# Fitting a nanobody to a helix and strands on a lipoprotein

The site on this target, a periplasmic or secreted lipoprotein, poses a mixed chemical problem. A helix carrying both acidic and basic side chains lies beside strands that offer hydrocarbon surface and backbone hydrogen-bonding groups. A binder has to cover the greasy parts without leaving polar groups stranded away from water. All structures and outcomes here are computed rather than measured, so real binding may differ.

Target sequence (possibly a single domain): MPKLKVLSGVDLIKLFEDFGFSVISQKGSHIKILRLHQGERQVLVFPNHKEIDKGTLKAIYRQATKYIPESELKGQFYYE

Starting nanobody: QVQLQESGGGLVQAGGSLRLSCKASGISSNRFSATWYRQAPGKERELVALINVRGESDTVDSVKGRFTISRDNVQNTVYLEMNNLKPEDTAVYYCNAKLPGTVEQYWGQGTQVTVSS

Structure prediction before any mutation:
């Protein structure tokens, strides 16, 4: 059973930057990131917490799979 | 410690060209992302062009084919080449840079571009 990693908002920034995203704003504790990909603006939003709640982290993962193939993303969020 | 200095703005006739520069000092990494924004009188600041940490770039539809963003990693300078300028492009143009792995972002003071008809 794959185990979900413990990730922070900074970890997610670094993770998503490798897929071409950039931070474009922060409103309160929430960070908005953006990439322009094949003529499409792709946006993700997540909290900038030192430890993101597991339920929240799973939701972020699901949203990100709309833009990033799950095969490339799963190892970033889960241990093997 | 990171400071951004925009230059290259000015008054230009419609159909003309300008090249904006954004010199970043205090950056030790060649993996920063940059965005050009503009703000016209009475309008909200809007994104114009982006270059990501991987060096991939794009522009919004309203300026596609006319504006090009690029980066010189040796000089730590970001450029916005603006061609076929229209009066609607009149605005203050701002450079924004973001260091990898942080929420830290830096803004320049802005440079005025005025396109006369």
């Amino acid at each position: 059973m794959p185990k979900l990693k413990v990730l922070s908002g900074v970890d997610l920034i670094k993770l998503f930057e490798d897929f071409g995203f950039s931070v474009i704003s922060q409103k309160g504790s929430h960070i908005k990131i953006l990439r322009l990909h094949q003529g499409e603006r792709q946006v993700l939003v997540f909290p900038n917490h030192k430890e993101i709640d597991k339920g929240t982290l799973k939701a972020i993962y699901r949203q990100a799979t709309k833009y990033i193939p799950e095969s490339e993303l799963k190892g970033q969020f889960y241990y093997e | 410690q990171v400071q951004l200095q925009e230059s290259g703005g000015g008054l230009v006739q419609a159909g003309g060209s300008l090249r904006l520069s954004c010199k970043a000092s205090g950056i030790s990494s060649n993996r920063f992302s940059a965005t050009w924004y503009r703000q016209a009188p009475g309008k909200e600041r809007e994104l114009v062009a982006l270059i990501n940490v991987r060096g991939e770039s794009d522009t919004v539809d309203s300026v596609k084919g006319r504006f090009t963003i690029s980066r010189d990693n040796v000089q730590n300078t970001v450029y916005l080449e603006m061609n076929n300028l229209k009066p609607e492009d009149t605005a203050v143009y701002y450079c924004n840079a973001k260091l990898p792995g942080t929420v830290e972002q830096y803004w320049g003071q802005g440079t005025q571009v005025t396109v006369s008809s």

Residues are numbered sequentially along each chain, not by an antibody scheme. At the start, the binder's CDR2 meets the target around Asp18, Gly20 and Leu36, while CDR3 reaches Glu17, Val23, Ile24 and Ile31. Every change is made in the binder and compared with the working design, the best one so far.

## 1. p.Gly101Trp

Suppose p.Gly101Trp is introduced into CDR3. What happens to binding?

Prediction: It probably weakens. Gly101 hydrogen-bonds through its backbone to the target's Glu17, but with tryptophan the binder cannot be placed reliably. An indole ring may not fit where the loop runs so close to the helix. Glycine stays.

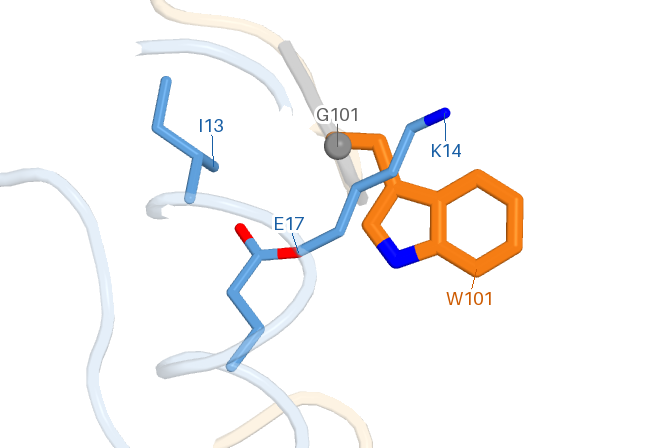
The p.Gly101Trp change near Ile13, Lys14 and Glu17, with the old side chain gray, the new one orange and target residues blue. Only one of the repeated predictions is pictured each time, with dashes for its possible hydrogen bonds; the discussion ignores those that don't recur across predictions.

## 2. p.Leu50Phe

Is p.Leu50Phe, in CDR2, bad news for binding?

Prediction: Yes, binding is expected to suffer. Leu50 only grazes the target's Leu34 and Leu36, and phenylalanine leaves the docking uncertain. These neighbours are hydrophobic, but a rigid ring may be the wrong shape for the space. Leucine is kept.

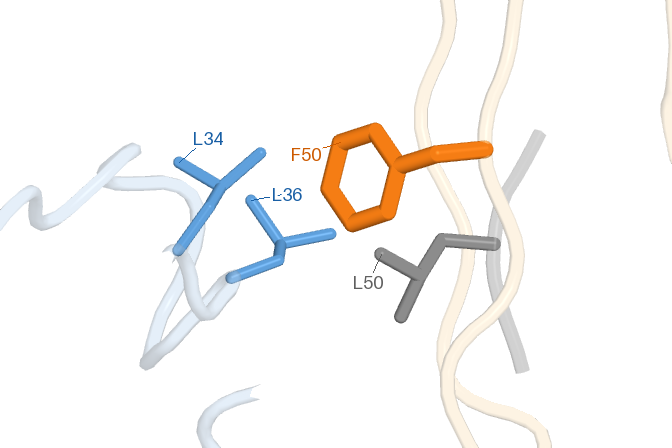
The p.Leu50Phe change with target Leu34 and Leu36.

## 3. p.Thr59Ile

How does the p.Thr59Ile variant compare with the working design in affinity?

Prediction: It falls short. Thr59, in CDR2, has only a glancing contact with the target's Leu36. Exchanging its hydroxyl for hydrocarbon gives no dependable model of the complex, and so marginal a contact does not explain why. Threonine remains.

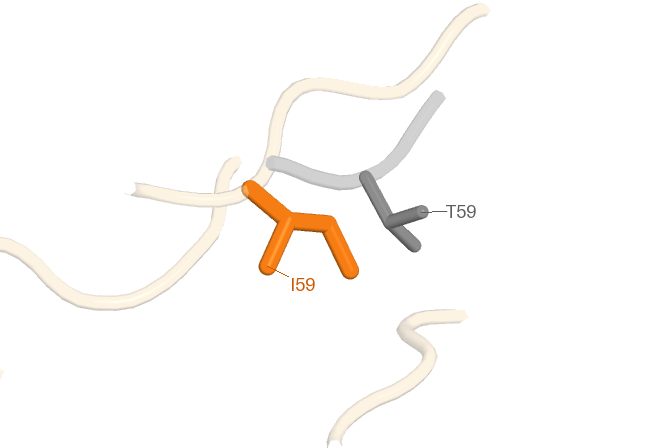
The p.Thr59Ile change, with no target residue near enough to be drawn.

## 4. p.Asn30Arg and p.Arg54Leu

Is there reason to worry about making p.Asn30Arg and p.Arg54Leu together?

Prediction: No, the pair should enhance binding. Position 30, in CDR1, has no lasting target contact with either side chain. In CDR2, Arg54 hydrogen-bonds to the backbone of the target's Asp18 and rests against Phe19, whereas Leu54 merely brushes the stretch from Glu17 to Gly20. The binder's Leu50 also settles against target Leu36.

The gain may reflect better seating of CDR2, but neither change can be credited alone. Both enter the working design.

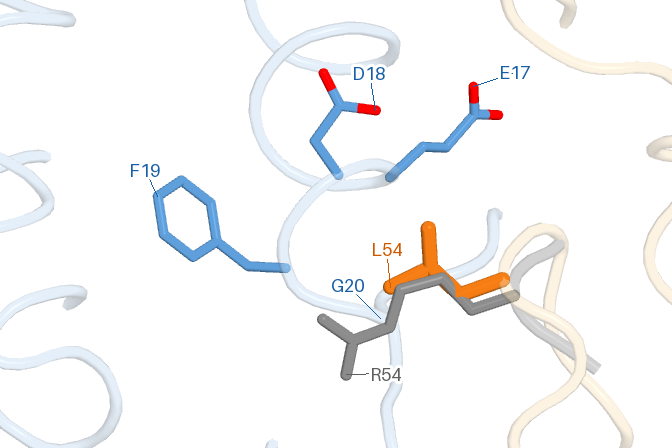
The p.Arg54Leu change with target Glu17, Asp18, Phe19 and Gly20.

## 5. p.Lys98Tyr

Does p.Lys98Tyr, in CDR3, do anything to binding?

Prediction: Yes, it is expected to strengthen it. Lys98 lies against the target's Val23 and Ile24 and hydrogen-bonds to the Val23 backbone. Tyrosine covers the same pair and bonds to the Ser25 backbone instead. A ring with a polar tip plausibly suits a strand that is both greasy and able to hydrogen-bond.

The gain comes despite lost hydrogen bonds from binder Ser33 to target Ser22 and from binder Asp58 to the target's Gly39 backbone. Tyr98 is carried forward.

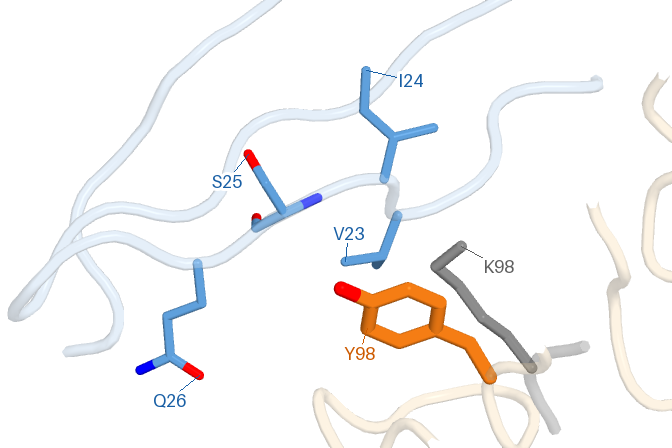
The p.Lys98Tyr change with target Val23, Ile24, Ser25 and Gln26.

## 6. p.Tyr98Leu

Suppose p.Tyr98Leu is made next. How does binding respond?

Prediction: It probably weakens. Leucine keeps the contact with the target's Val23 but gives up Ile24 and the Ser25 hydrogen bond, while binder Val103 loses touch with target Gln26. Hydrophobicity alone seems insufficient here without tyrosine's reach or polar tip. Tyrosine stays.

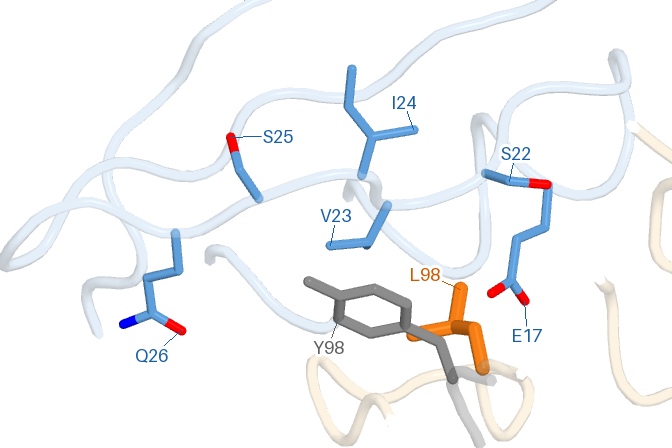
The p.Tyr98Leu change with target Glu17 and Ser22 through Gln26.

## 7. p.Gly101Phe

Is p.Gly101Phe bad news for binding?

Prediction: Yes, binding is expected to suffer badly. The glycine backbone bonds to the target's Glu17, whereas the phenylalanine variant finds no trustworthy placement. As with tryptophan, the ring probably crowds the helix. Glycine is retained.

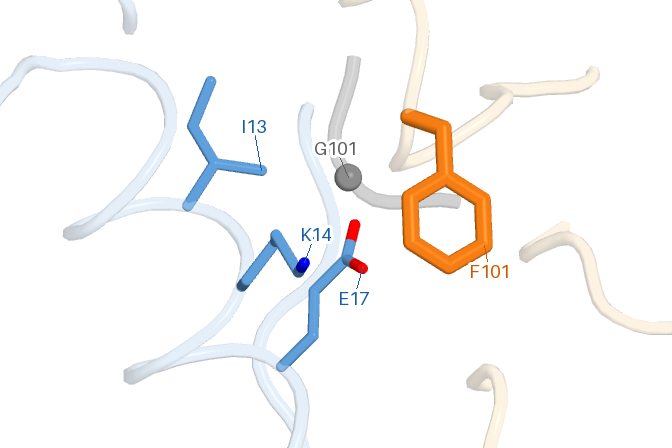
The p.Gly101Phe change with target Ile13, Lys14 and Glu17.

## 8. p.Leu50Met

How does the affinity of p.Leu50Met compare with that of the working design?

Prediction: The two match closely. Leu50 now rests against the target's Leu34 and Leu36; methionine keeps only Leu36, and the binder shifts. Binder Ser33 gains a hydrogen bond to target Ser22, Asp58 gains one to the target's Gln38 backbone, and binder Leu47 reaches Leu36.

In exchange, binder Asn52 loses its bond to the target's Gly20 backbone, and Tyr98 and Val103 part from target Ile24 and Gln26, respectively. Flexible methionine seems to be accommodated, with gains and losses cancelling. Leucine remains.

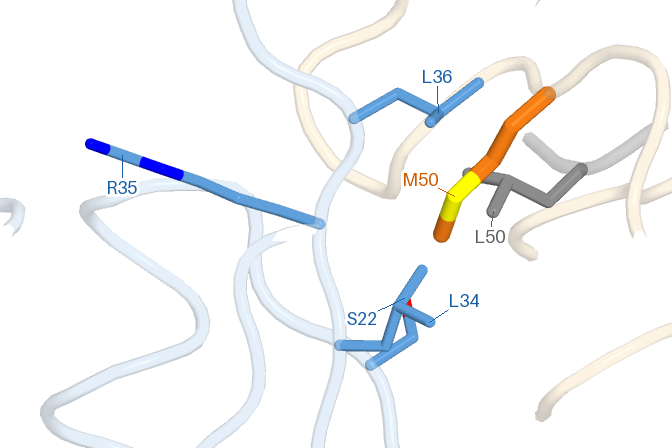
The p.Leu50Met change with target Ser22, Leu34, Arg35 and Leu36.

## 9. p.Asp58Asn

Is there reason to worry about p.Asp58Asn, in CDR2?

Prediction: No, it should enhance binding. Asp58 leans on the target's Leu36, and asparagine keeps that contact while adding a hydrogen bond to the Leu36 backbone. The amide has nearly the same shape, can donate a hydrogen bond and avoids holding a charge against hydrocarbon, any of which may help. Asn58 joins the working design.

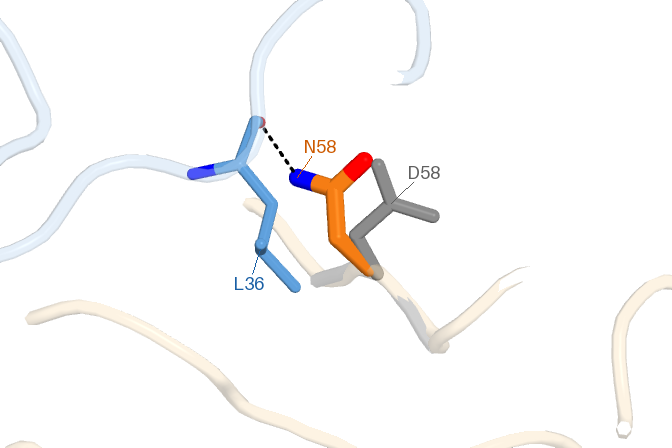
The p.Asp58Asn change with target Leu36.

## 10. p.Leu99Gln

Does p.Leu99Gln, in CDR3, affect binding at all?

Prediction: Yes, it is expected to weaken it greatly. Leu99 just skims the target's Glu17, and glutamine makes no consistent contact. Binder Asn52 loses its bond to the target's Gly20 backbone, and Tyr98 leaves target Ile24. New contacts from binder Ser33 to target Ser22, and from binder Leu47 to target Leu34 and Leu36, do not compensate.

Leucine may support the loop's shape, since its own target contact hardly explains such a loss. It stays.

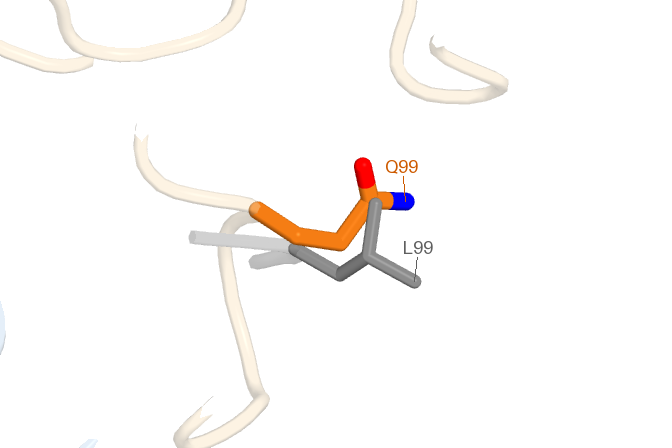
The p.Leu99Gln change, with no target residue within drawing range.

## 11. p.Pro100Asn and p.Gly101Val

Suppose p.Pro100Asn and p.Gly101Val are both introduced into CDR3. What happens to binding?

Prediction: It probably weakens sharply. Pro100 scarcely meets the target's Glu17, while asparagine touches and hydrogen-bonds to both Glu17 and Val23, the latter through its backbone. Binder Arg31 also gains a salt bridge to Glu17. However, Val101 lies against target Lys14 and lacks glycine's backbone bond to Glu17.

New contacts do not guarantee a better fit. Losing glycine is a plausible cause, but the two effects cannot be separated. Neither change is kept.

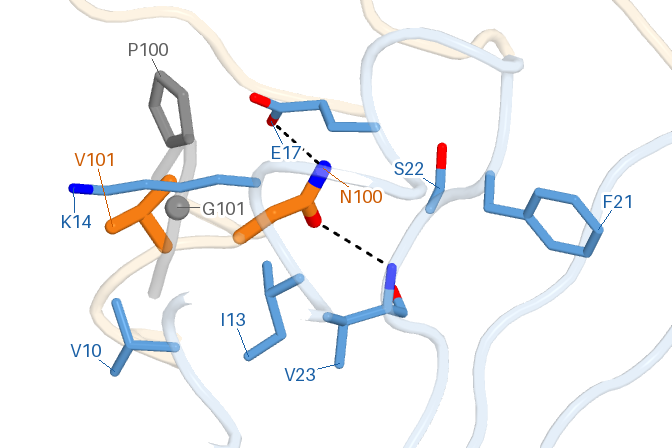
The p.Pro100Asn and p.Gly101Val changes with target Val10, Ile13, Lys14, Glu17, Phe21, Ser22 and Val23.

## 12. p.Leu54Glu

Is p.Leu54Glu bad news for binding?

Prediction: Yes, a large loss is expected. Leu54 by now sits against the target's Asp18, and with glutamate the model reaches no reliable arrangement. A carboxylate close to target Asp18 and Glu17 would likely be repelled. Leucine is retained.

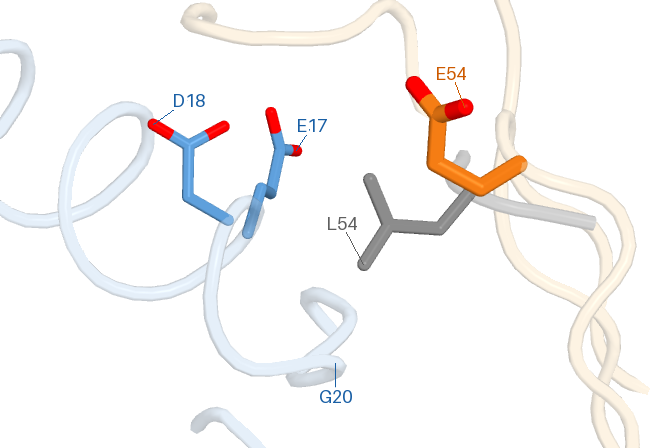
The p.Leu54Glu change with target Glu17, Asp18 and Gly20.

## 13. p.Gly101Leu

How does p.Gly101Leu compare with the working design in affinity?

Prediction: It falls far short. Glycine's backbone bond to the target's Glu17 again gives way to an uncertain complex. Leucine is not aromatic, so the difficulty probably lies in side-chain bulk generally, or in a backbone turn that glycine adopts most easily. Glycine stays.

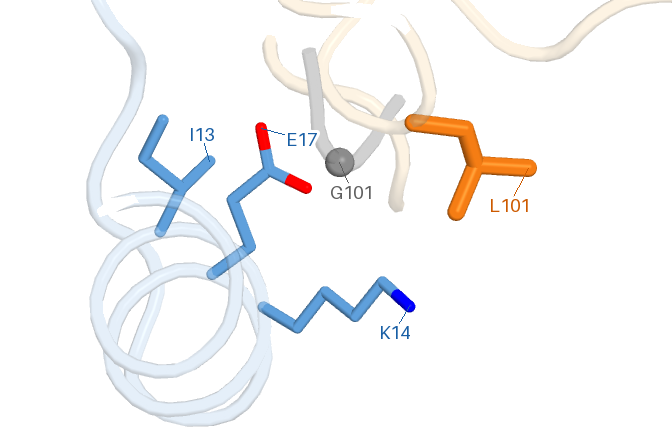
The p.Gly101Leu change with target Ile13, Lys14 and Glu17.

## 14. p.Val103Tyr

Is there reason to worry about p.Val103Tyr, in CDR3?

Prediction: Yes, binding is expected to worsen markedly. Val103 nestles against the target's Gln26 and Ile31 on the strands, whereas tyrosine lies against Val10, Ile13 and Lys14 on the helix. The ring may be too large for valine's place, forcing a poorer arrangement. Valine remains.

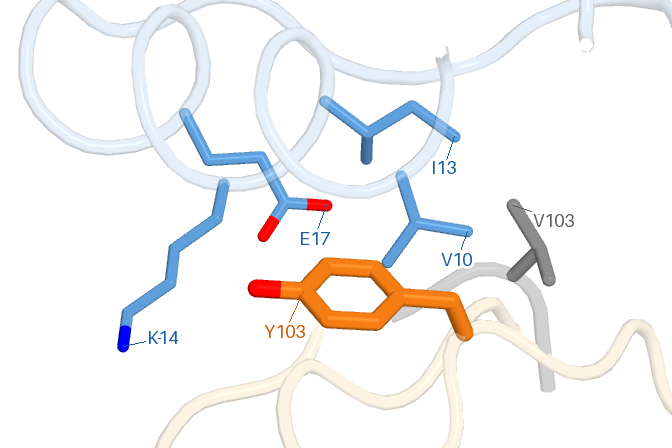
The p.Val103Tyr change with target Val10, Ile13, Lys14 and Glu17, the old binder laid onto the new pose.

## 15. p.Thr102Ser

Does p.Thr102Ser, in CDR3, do anything to binding?

Prediction: Not really, it appears neutral. Both side chains make only faint contact with the target's Ile13 and Val23, so threonine's extra methyl group seems to contribute little. The working design keeps threonine.

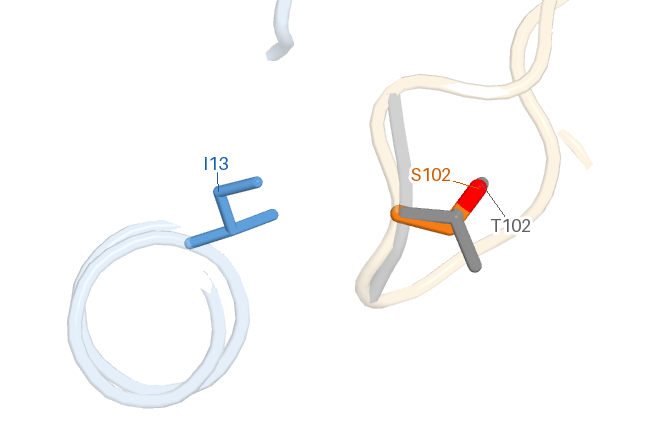
The p.Thr102Ser change with target Ile13.

## 16. p.Tyr98Asp

Suppose p.Tyr98Asp is introduced. What becomes of binding?

Prediction: It probably weakens greatly. Tyrosine's contacts with the target's Val23, Ile24 and Ser25 vanish, and aspartate sits near the similarly charged target Glu17. Repulsion and lost hydrophobic cover likely outweigh new hydrogen bonds from binder Ser33 to target Ser22 and from binder Gln105 to the Val23 backbone. Tyrosine is kept.

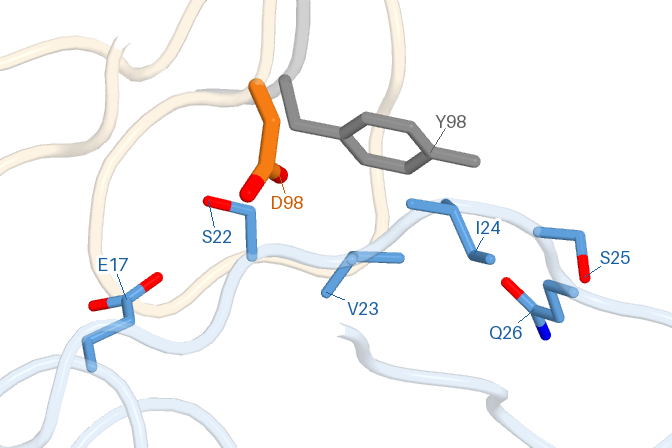
The p.Tyr98Asp change with target Glu17 and Ser22 through Gln26.

## 17. p.Pro100Arg

Is p.Pro100Arg bad news for binding?

Prediction: No, binding is expected to rise. Proline only grazes the target's Glu17, while arginine forms a salt bridge with Asp18. Its long, positive side chain appears well matched to this acidic part of the helix. Arg100 enters the working design.

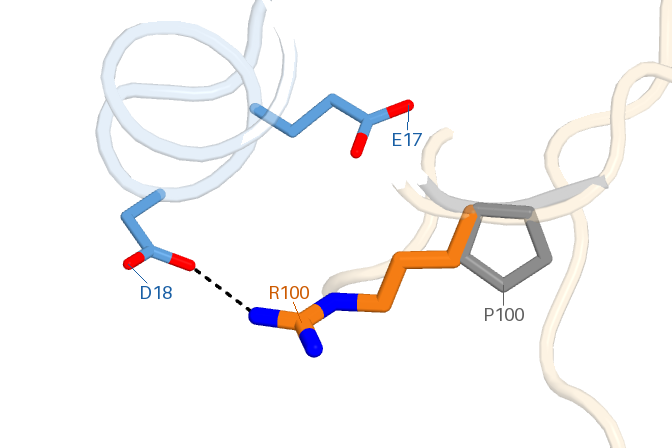
The p.Pro100Arg change with target Glu17 and Asp18.

## 18. p.Arg100Leu

How does the p.Arg100Leu variant compare with the working design in affinity?

Prediction: It falls well below it. Leucine rests against the target's Glu17 and cannot form the Asp18 salt bridge. Binder Asn52 and Val53 also lose their close fit against target Gly20 and Glu17, respectively.

Binder Tyr37 gains a hydrogen bond to the target's Ile24 backbone, and Leu50 and Tyr98 pick up target Leu34 and Ser25, respectively. These apparently cannot replace the charge pairing and the lost CDR2 contacts. Arginine stays.

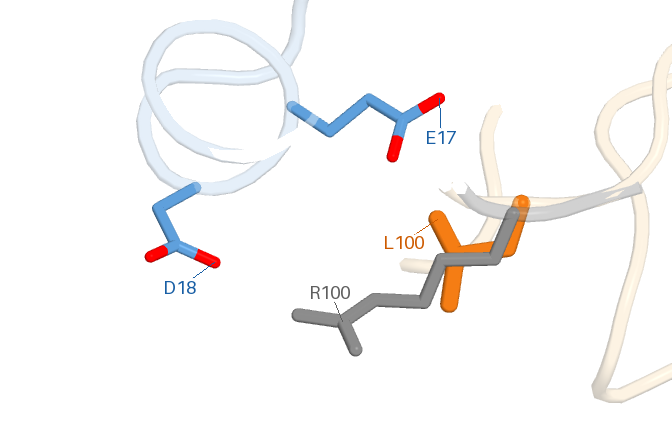
The p.Arg100Leu change with target Glu17 and Asp18.

## What this target wants from a binder

The best design overall is variant 17, carrying p.Asn30Arg, p.Arg54Leu, p.Asp58Asn, p.Lys98Tyr and p.Pro100Arg. It is predicted to bind far better than the starting nanobody, with a confidently modelled interface.

Final sequence: QVQLQESGGGLVQAGGSLRLSCKASGISSRRFSATWYRQAPGKERELVALINVLGESNTVDSVKGRFTISRDNVQNTVYLEMNNLKPEDTAVYYCNAYLRGTVEQYWGQGTQVTVSS

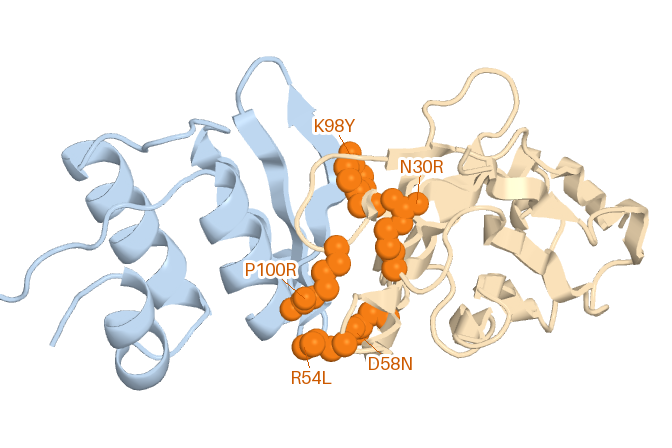
The whole final complex, with the target pale blue, the binder pale orange and side chains that differ from the start as orange spheres.

In CDR3, the predictions favor tyrosine at 98 to cover the target's Val23 and Ile24, although its Ser25 hydrogen bond is not seen in the final model. They favor positive arginine at 100 to pair with target Asp18, glycine at 101 for the backbone bond to Glu17, and compact valine at 103 against Gln26 and Ile31. Leucine is preferred to glutamine at 99, perhaps for loop shape, while 102 accepts threonine or serine.

In CDR2, they favor the neutral amide of Asn58 against the target's Leu36 and its backbone. Binder Asn52 bonds to the target's Gly20 backbone and Val53 meets Glu17, though neither is varied here. Leucine suits position 54 beside target Asp18, but its benefit is not separated from that of Arg30. Position 50, which finally rests against target Ser22, takes leucine or methionine.

The predictions argue against acidic side chains at 54 or 98, near the target's Glu17 and Asp18, and against leucine at 98 or 100 and isoleucine at 59. They also disfavor the aromatic rings tried at 50 and 103, and every replacement tried for Gly101.